# A minibinder for the copper chaperone PCu(A)C

The target is a protein from Rubellimicrobium annotated as the copper chaperone PCu(A)C, and the sequence used here may represent a single domain of it.

Target sequence: MRTARNSLSALALLAPAPLAAQAVAECDPAPPVTALVEPWEETSRALADGAVRVAVIEDGAGGVDLLVLTLPPLPESEPDPDLPPPPQPPRRCRLVSEGGIGFAALDLEGIETAENPDLALFDLRLPALRFVPESSELEEVTLRLTFGVADDSLSAEVEEPPEGAAP

The binding site is a set of strands and loops with a hydrophobic patch at L129, F131 and L138, bordered by acidic residues including E42, D107, E109 and E140. The binder is an 89-residue helical protein that meets this surface mainly through helix 1.

Starting binder sequence: MSEEEEILKRRLLRLYGKAYFKIKKVGKGDEKIARGIAEKILENVRGAEELIPLIESLFREVRKAEDKEEIKQLLAVIAKLVRVYFERQ

Here is the predicted structure of the unmutated complex.
Amino acid sequence: MRTARNSLSALALLAPAPLAAQAVAECDPAPPVTALVEPWEETSRALADGAVRVAVIEDGAGGVDLLVLTLPPLPESEPDPDLPPPPQPPRRCRLVSEGGIGFAALDLEGIETAENPDLALFDLRLPALRFVPESSELEEVTLRLTFGVADDSLSAEVEEPPEGAAP
Amino acid sequence: MSEEEEILKRRLLRLYGKAYFKIKKVGKGDEKIARGIAEKILENVRGAEELIPLIESLFREVRKAEDKEEIKQLLAVIAKLVRVYFERQ
């Protein structure tokens, strides 16, 4: 029995794949307004008729994160015209970051959106730059956010540039 | 490299990153100038901190500009300022 090979090589073969931008976290606490990257007209957007708001914020480590504010879905009930509408719940606050160090840039002017009503999804893509470790280079990627409309879920991933799209 | 230096490096690289997307939208292949600024900054991270406010101001002018030639001229000014500053040290 080869104990060293079994214990060492099996664990080592879970090699670190390039991580997607999967660090979606609840705000705790919400960032201060002074962390908003200026100019604010370029670094914030309202989407989905105001149901989704995004902004670029400083992360305290030299990079930027994407702040994402969503309106939670209203409770499923039939409206009663004799009652006042229920109060708007507070926006849910989340941060999207690149592996804990943030992005080098997030291009909100390049946002593209798509809806998938069959799956109740709202999809958002924007150009981003990620830091390249040990390098002066920045890598252009696409940040993709997928919002579940019914459950207010948010997932994030980074899409690599197409293979062969060299500089 | 210390954590403070890594943070400063990332802040300075972000100045280049902000210009990258603006240049792509209005310029054709001016990425070489912006990359040259990033490379110079990375060579001199500790020396670049004093330049941050000036470079930020100049990059704001890049983001406001709509004319491709104005953007090229502004980037050339930034690159020259960075080069001259670090050559004097």

Every structure and outcome here is computed, with no measurement of binding behind it. Each design adds one or two mutations to the current lead and is compared with that lead.

## Helix 4, away from the contact surface

Swapping in A79→S and F86→L is predicted to make the starting design a stronger binder. Both positions lie in binder helix 4, and neither holds a steady contact with the target before or after. One mutation adds a hydroxyl, and the other trades an aromatic ring for a smaller aliphatic group. They might alter how the binder's helices sit together, but the contacts do not explain the gain, and neither can be credited alone. Both carry forward in what is now the current lead.

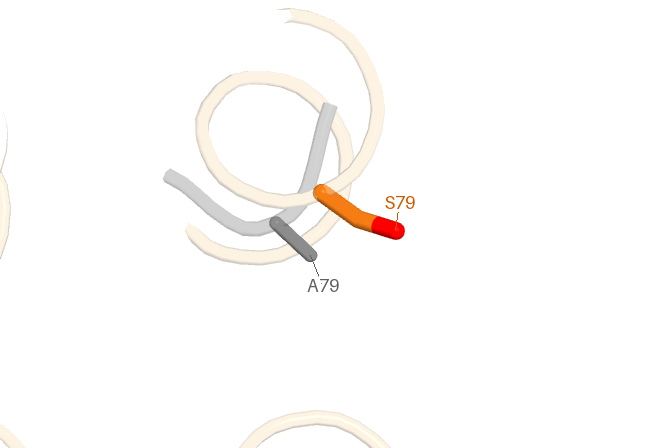
Close-up of A79→S, with no target residue near enough to draw; in all close-ups the old side chain is gray, the new one orange and target residues blue. Only one of the repeated predictions is pictured each time, with dashes for its possible hydrogen bonds; a bond that most other predictions lack is treated as absent in the text.

## Helix 1 and its neighbors

For R10→D with Y20→W, both in helix 1, the computed result is much weaker binding. In the lead, binder R10 hydrogen-bonds to the backbone of target A61 and rests against G62, I101 and F131. Binder Y20 lies on target L129, E140 and P167 and hydrogen-bonds to E140. The mutant cannot be placed reliably on the target, so there are no new contacts to read. Aspartate lacks arginine's reach and brings negative charge to an acidic surface, while tryptophan needs more room than tyrosine. Either could be responsible, and both are dropped.

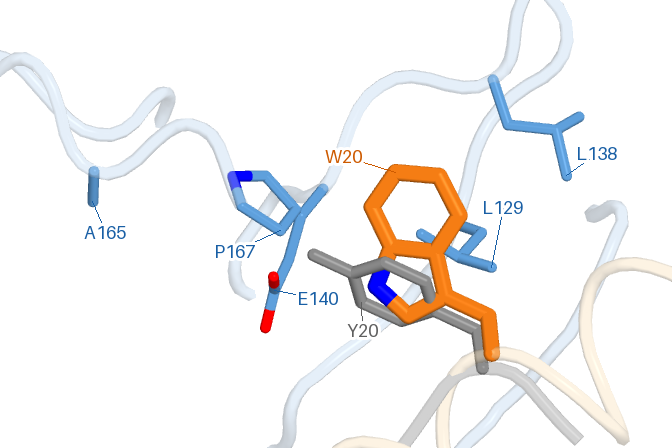
Close-up of Y20→W with target L129, L138, E140, A165 and P167.

Predicted binding after K9→T is greatly reduced. Binder K9, in helix 1, donates a hydrogen bond to the backbone of target S135, whereas threonine makes no lasting contact. Binder R63 gains a hydrogen bond to the backbone of target E38, which evidently does not compensate. A short, neutral side chain probably cannot reach the loop as lysine does. The lead keeps K9.

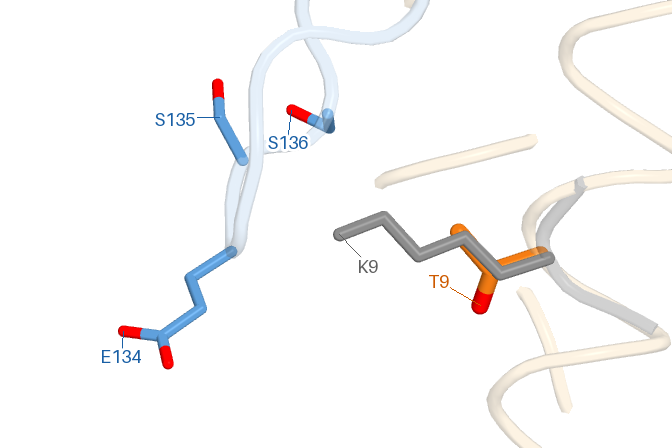
Close-up of K9→T with target E134, S135 and S136.

The complex bearing G17→I is expected to be far looser than that of the current lead. Binder G17, in helix 1, only grazes target A105, L129 and L138, and with isoleucine there the model finds no dependable binding arrangement. Such light contact can look like a cavity worth filling. More likely, the absence of a side chain is what lets the helix lie close to the strands, and a branched residue pushes it away. Glycine stays.

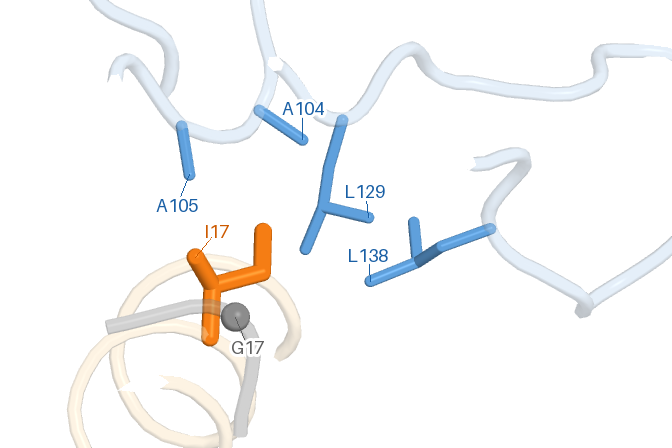
Close-up of G17→I with target A104, A105, L129 and L138.

Predicted affinity for the L13→Y and R63→K variant drops sharply. Binder L13, in helix 1, nestles against target F131, S136 and L138, while R63, in helix 3, only brushes target E38, P39 and E42. The double mutant has no trustworthy placement. Lysine preserves the charge at a lightly engaged position, so a bulky tyrosine crowding the hydrophobic patch is the more plausible cause, although the pair is not separated. Neither is kept.

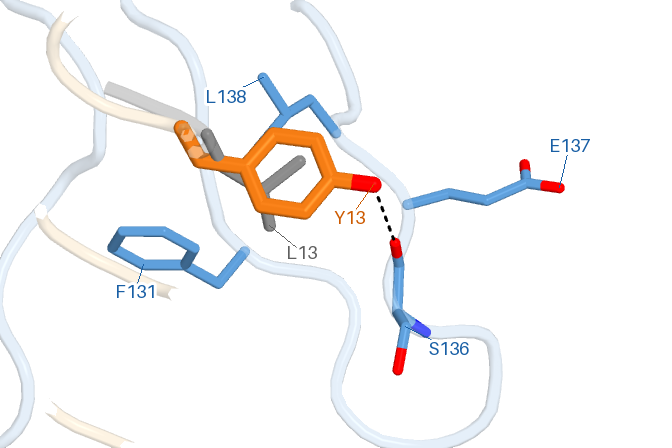
Close-up of L13→Y with target F131, S136, E137 and L138.

## Surface charge on helix 4

Introducing E70→K is predicted to give a much stronger binder. Neither side chain at this helix 4 position contacts the target steadily, but the interface shifts elsewhere. Binder K9 gains a hydrogen bond and close contact with target S136, and binder F21 picks up target A105 while leaving E140. Binder L42 leaves target S136, and binder R35 loses a hydrogen bond to the backbone of target P167.

These exchanges do not obviously account for so large a gain. A reasonable inference is that reversing a negative charge improves long-range attraction to an acidic target. This design becomes the current lead, with S79, L86 and K70.

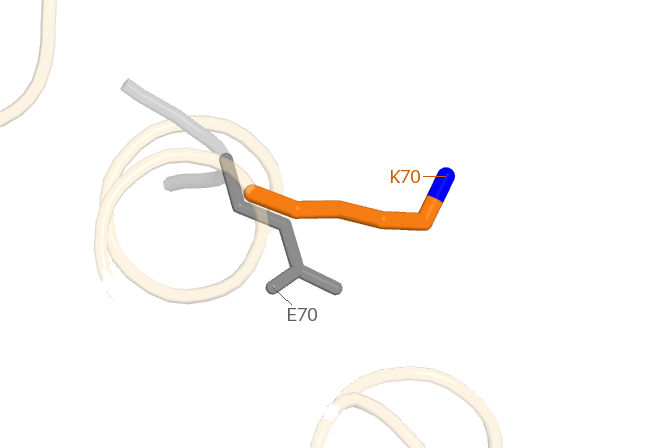
Close-up of E70→K, with no target residue near enough to draw.

## The strand surface and its acidic rim

For Y20→W with R63→Y, computed binding is far weaker. Tryptophan keeps contact with target L129 but gives up tyrosine's contacts with E140 and P167, including the hydrogen bond. In this lead, binder R63 lies against target P39 and forms a salt bridge with E41. Tyrosine there touches P39 and E42 but cannot supply the ion pair. Binder K9 also loses its hold on target S135 and S136, while binder L42 returns to S136. The losses are spread too widely to assign to one mutation, and the lead is unchanged.

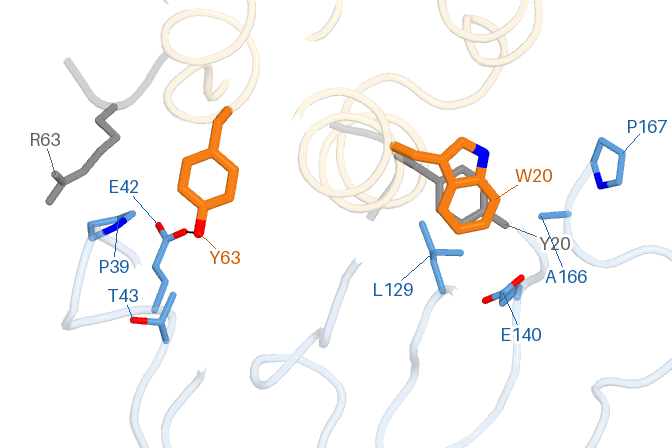
Close-up of Y20→W and R63→Y with target P39, E42, T43, L129, E140, A166 and P167.

Binding after Y20→F is, by prediction, essentially unchanged. Phenylalanine still lies against target L129 and E140, though the hydrogen bond to E140 and the contact with P167 are gone. Since only the hydroxyl is removed, the ring appears to provide most of this position's value. An exposed hydrogen bond often contributes little because water can satisfy the same partners. With no gain on offer, the lead keeps Y20.

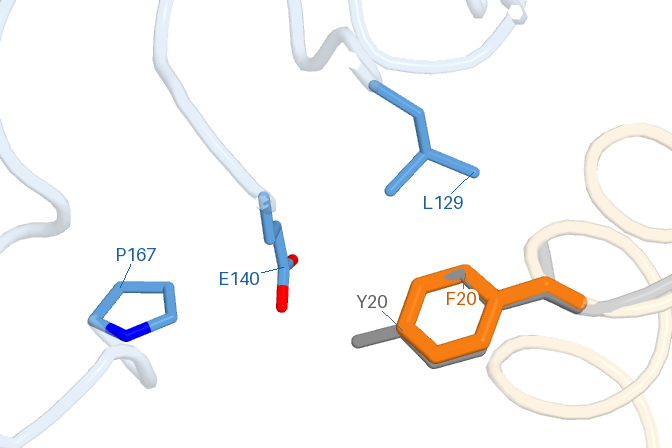
Close-up of Y20→F with target L129, E140 and P167.

The modelled complex bearing Y20→K is looser than the current lead's. Lysine could in principle pair with target E140, but it only skims L129, E140 and P167 and forms no salt bridge. Binder K9 also loses its hydrogen bonds to target S135 and S136, and binder K25 leaves target E109. Added positive charge does not seem to make up for a flat ring at this position, and the mutation is set aside.

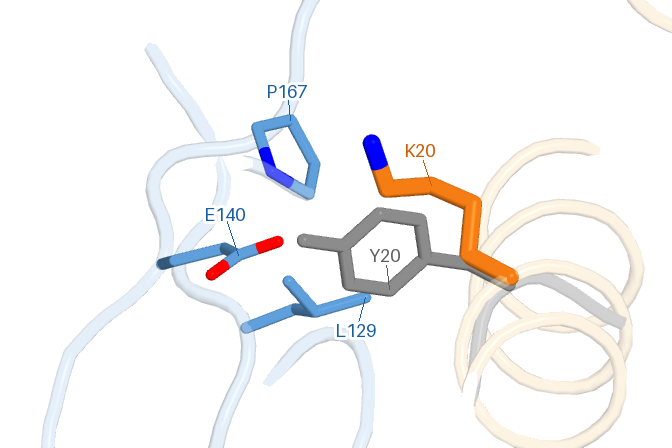
Close-up of Y20→K with target L129, E140 and P167.

Predicted affinity for the K22→Y variant falls steeply. Binder K22, in helix 1, forms a salt bridge with target E42, which tyrosine merely brushes. The bridge from binder R63 to target E41 disappears too, as do binder K9's contacts with target S136. This acidic helix of the target appears to need a cationic partner, and removing one may unsettle the neighboring ion pair. K22 is retained.

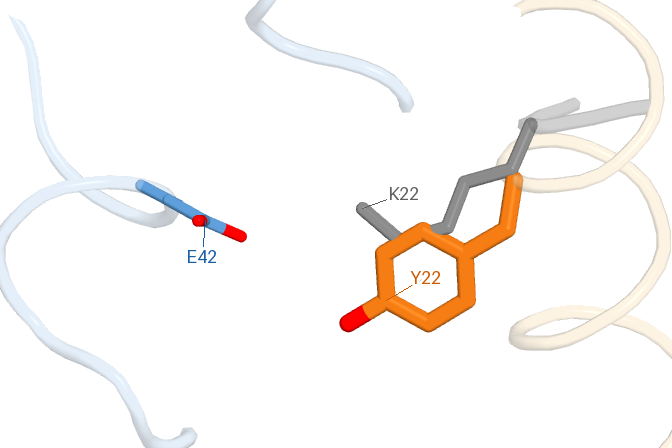
Close-up of K22→Y with target E42.

Swapping in R14→Y and Y20→M is expected to leave a much weaker binder. Binder R14, in helix 1, forms a salt bridge with target E58 and lies along G63, V64 and A104. Tyrosine retains only V64. Methionine at binder position 20 makes just glancing contact with target L129 and E140, and binder R10 loses target I101. Losing the ion pair and losing the ring could both matter, in unknown proportions. Neither mutation goes forward.

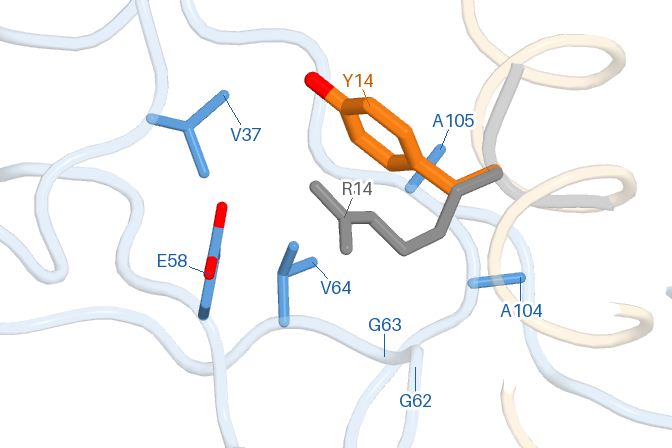
Close-up of R14→Y with target V37, E58, G62, G63, V64, A104 and A105.

The computed effect of Y16→T is much weaker binding. Binder Y16, in helix 1, rests against target L138 and P167, while threonine scarcely reaches L138. No other contact changes stand out, which suggests that the large ring matters as cover for this edge of the hydrophobic patch. Threonine's poorer fit to a helix may add to the cost. The lead keeps Y16.

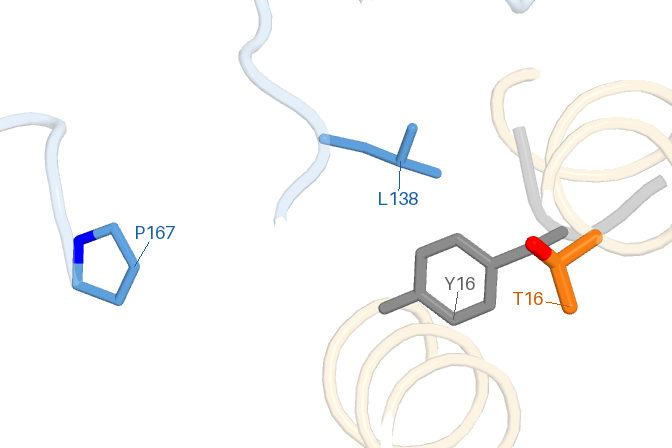
Close-up of Y16→T with target L138 and P167.

## Surface charge on helix 2

Predicted binding after K32→E and N44→D is strongly reduced. Neither helix 2 position has a persistent target contact in either design. Elsewhere, binder R63 loses target P39 and its salt bridge with E41, and binder K25 leaves target E109. New contacts form between binder F21 and target E140, and between binder R83 and target S136. Both mutations make the binder more negative, so repulsion from the acidic target is a plausible reading, consistent with E70→K. Their separate effects are unknown, and both are discarded.

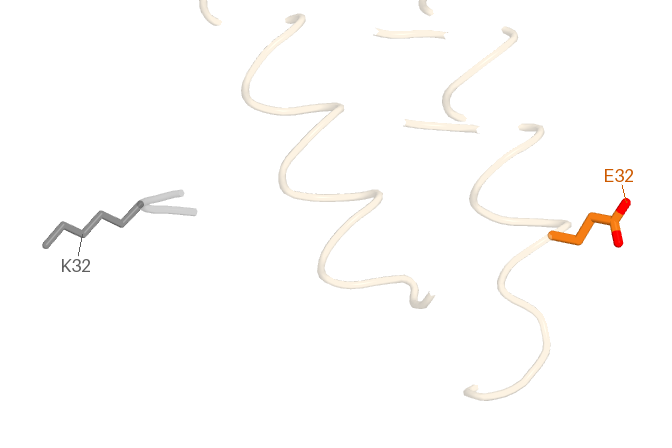
Close-up of K32→E, with the old binder laid onto the new pose and no target residue near enough to draw.

## The aromatic face of helix 1

The complex bearing Y16→Q and F21→R is predicted to be much looser than the current lead's. Glutamine holds neither of Y16's contacts with target L138 and P167. Binder F21 spans target A105, D107, P127, A128 and L129, whereas arginine keeps only A105 and D107, without a salt bridge. Binder L13 also loses target L138, binder K9 its hydrogen bond to target S135, and binder K25 its contact with target E109. Two polar side chains probably leave the nonpolar surface poorly covered, though the cost cannot be divided between them. The lead stands.

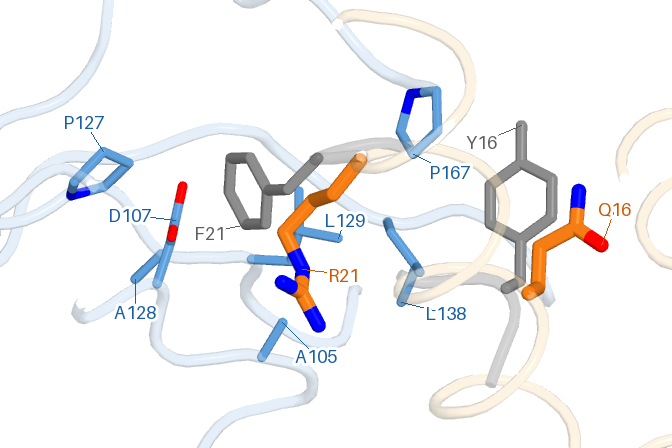
Close-up of F21→R and Y16→Q with target A105, D107, P127, A128, L129, L138 and P167.

Predicted affinity for the Y20→I variant goes down. Isoleucine only grazes target L129 and loses E140 and P167 altogether. Set beside phenylalanine and lysine, this suggests that the position needs the reach and flat face of a six-membered ring, and that hydrophobicity alone is insufficient. Y20 stays.

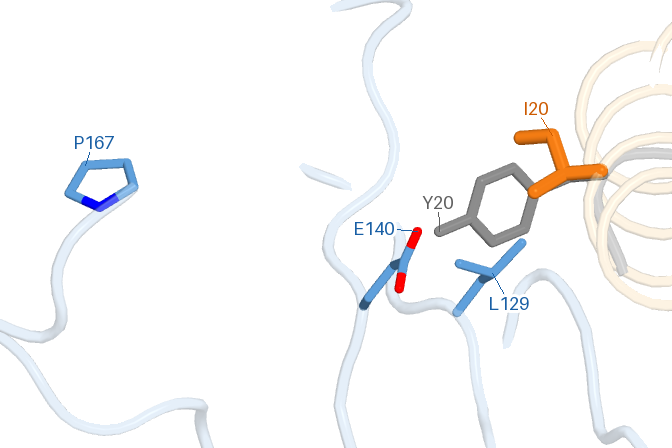
Close-up of Y20→I with target L129, E140 and P167.

## What the target wants from a binder

The best design overall carries E70→K, A79→S and F86→L. Its predicted binding is far better than that of the start, and its interface is modelled with confidence, although none of the three mutated residues contacts the target steadily.

Final binder sequence: MSEEEEILKRRLLRLYGKAYFKIKKVGKGDEKIARGIAEKILENVRGAEELIPLIESLFREVRKAEDKEKIKQLLAVISKLVRVYLERQ

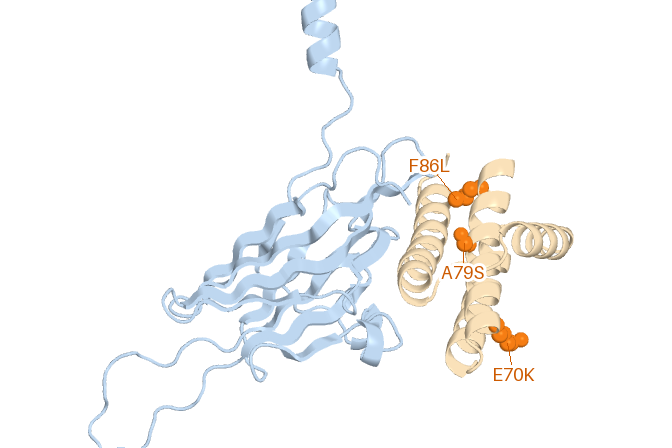
The whole final complex, with the target pale blue, the binder pale orange and side chains that differ from the start as orange spheres.

The predictions favor a helix lying close against the target's strands, with glycine at binder position 17, a large ring at 16 over target L138, and tyrosine or phenylalanine at 20 over target L129. Binder L13 and F21 complete the hydrophobic face and are best kept, though each is tested only in a double mutant.

Around that face, the predictions favor long, positively charged side chains. The clearest cases are binder K9, reaching target S135 and S136, and binder K22, pairing with target E42. Support is less direct for binder R10 at the target's A61 loop, R14 at target E58 and R63 at target E41. Binder K24 and R83 form modelled salt bridges with target E140 and E137 but remain untested.

The predictions argue against bulk at position 17, against trading the aromatic rings for short or flexible side chains, and against removing the rim's positive charges or adding acidic residues. Extra positive charge appears most useful away from the contact surface, as at position 70, where it displaces nothing the interface relies on.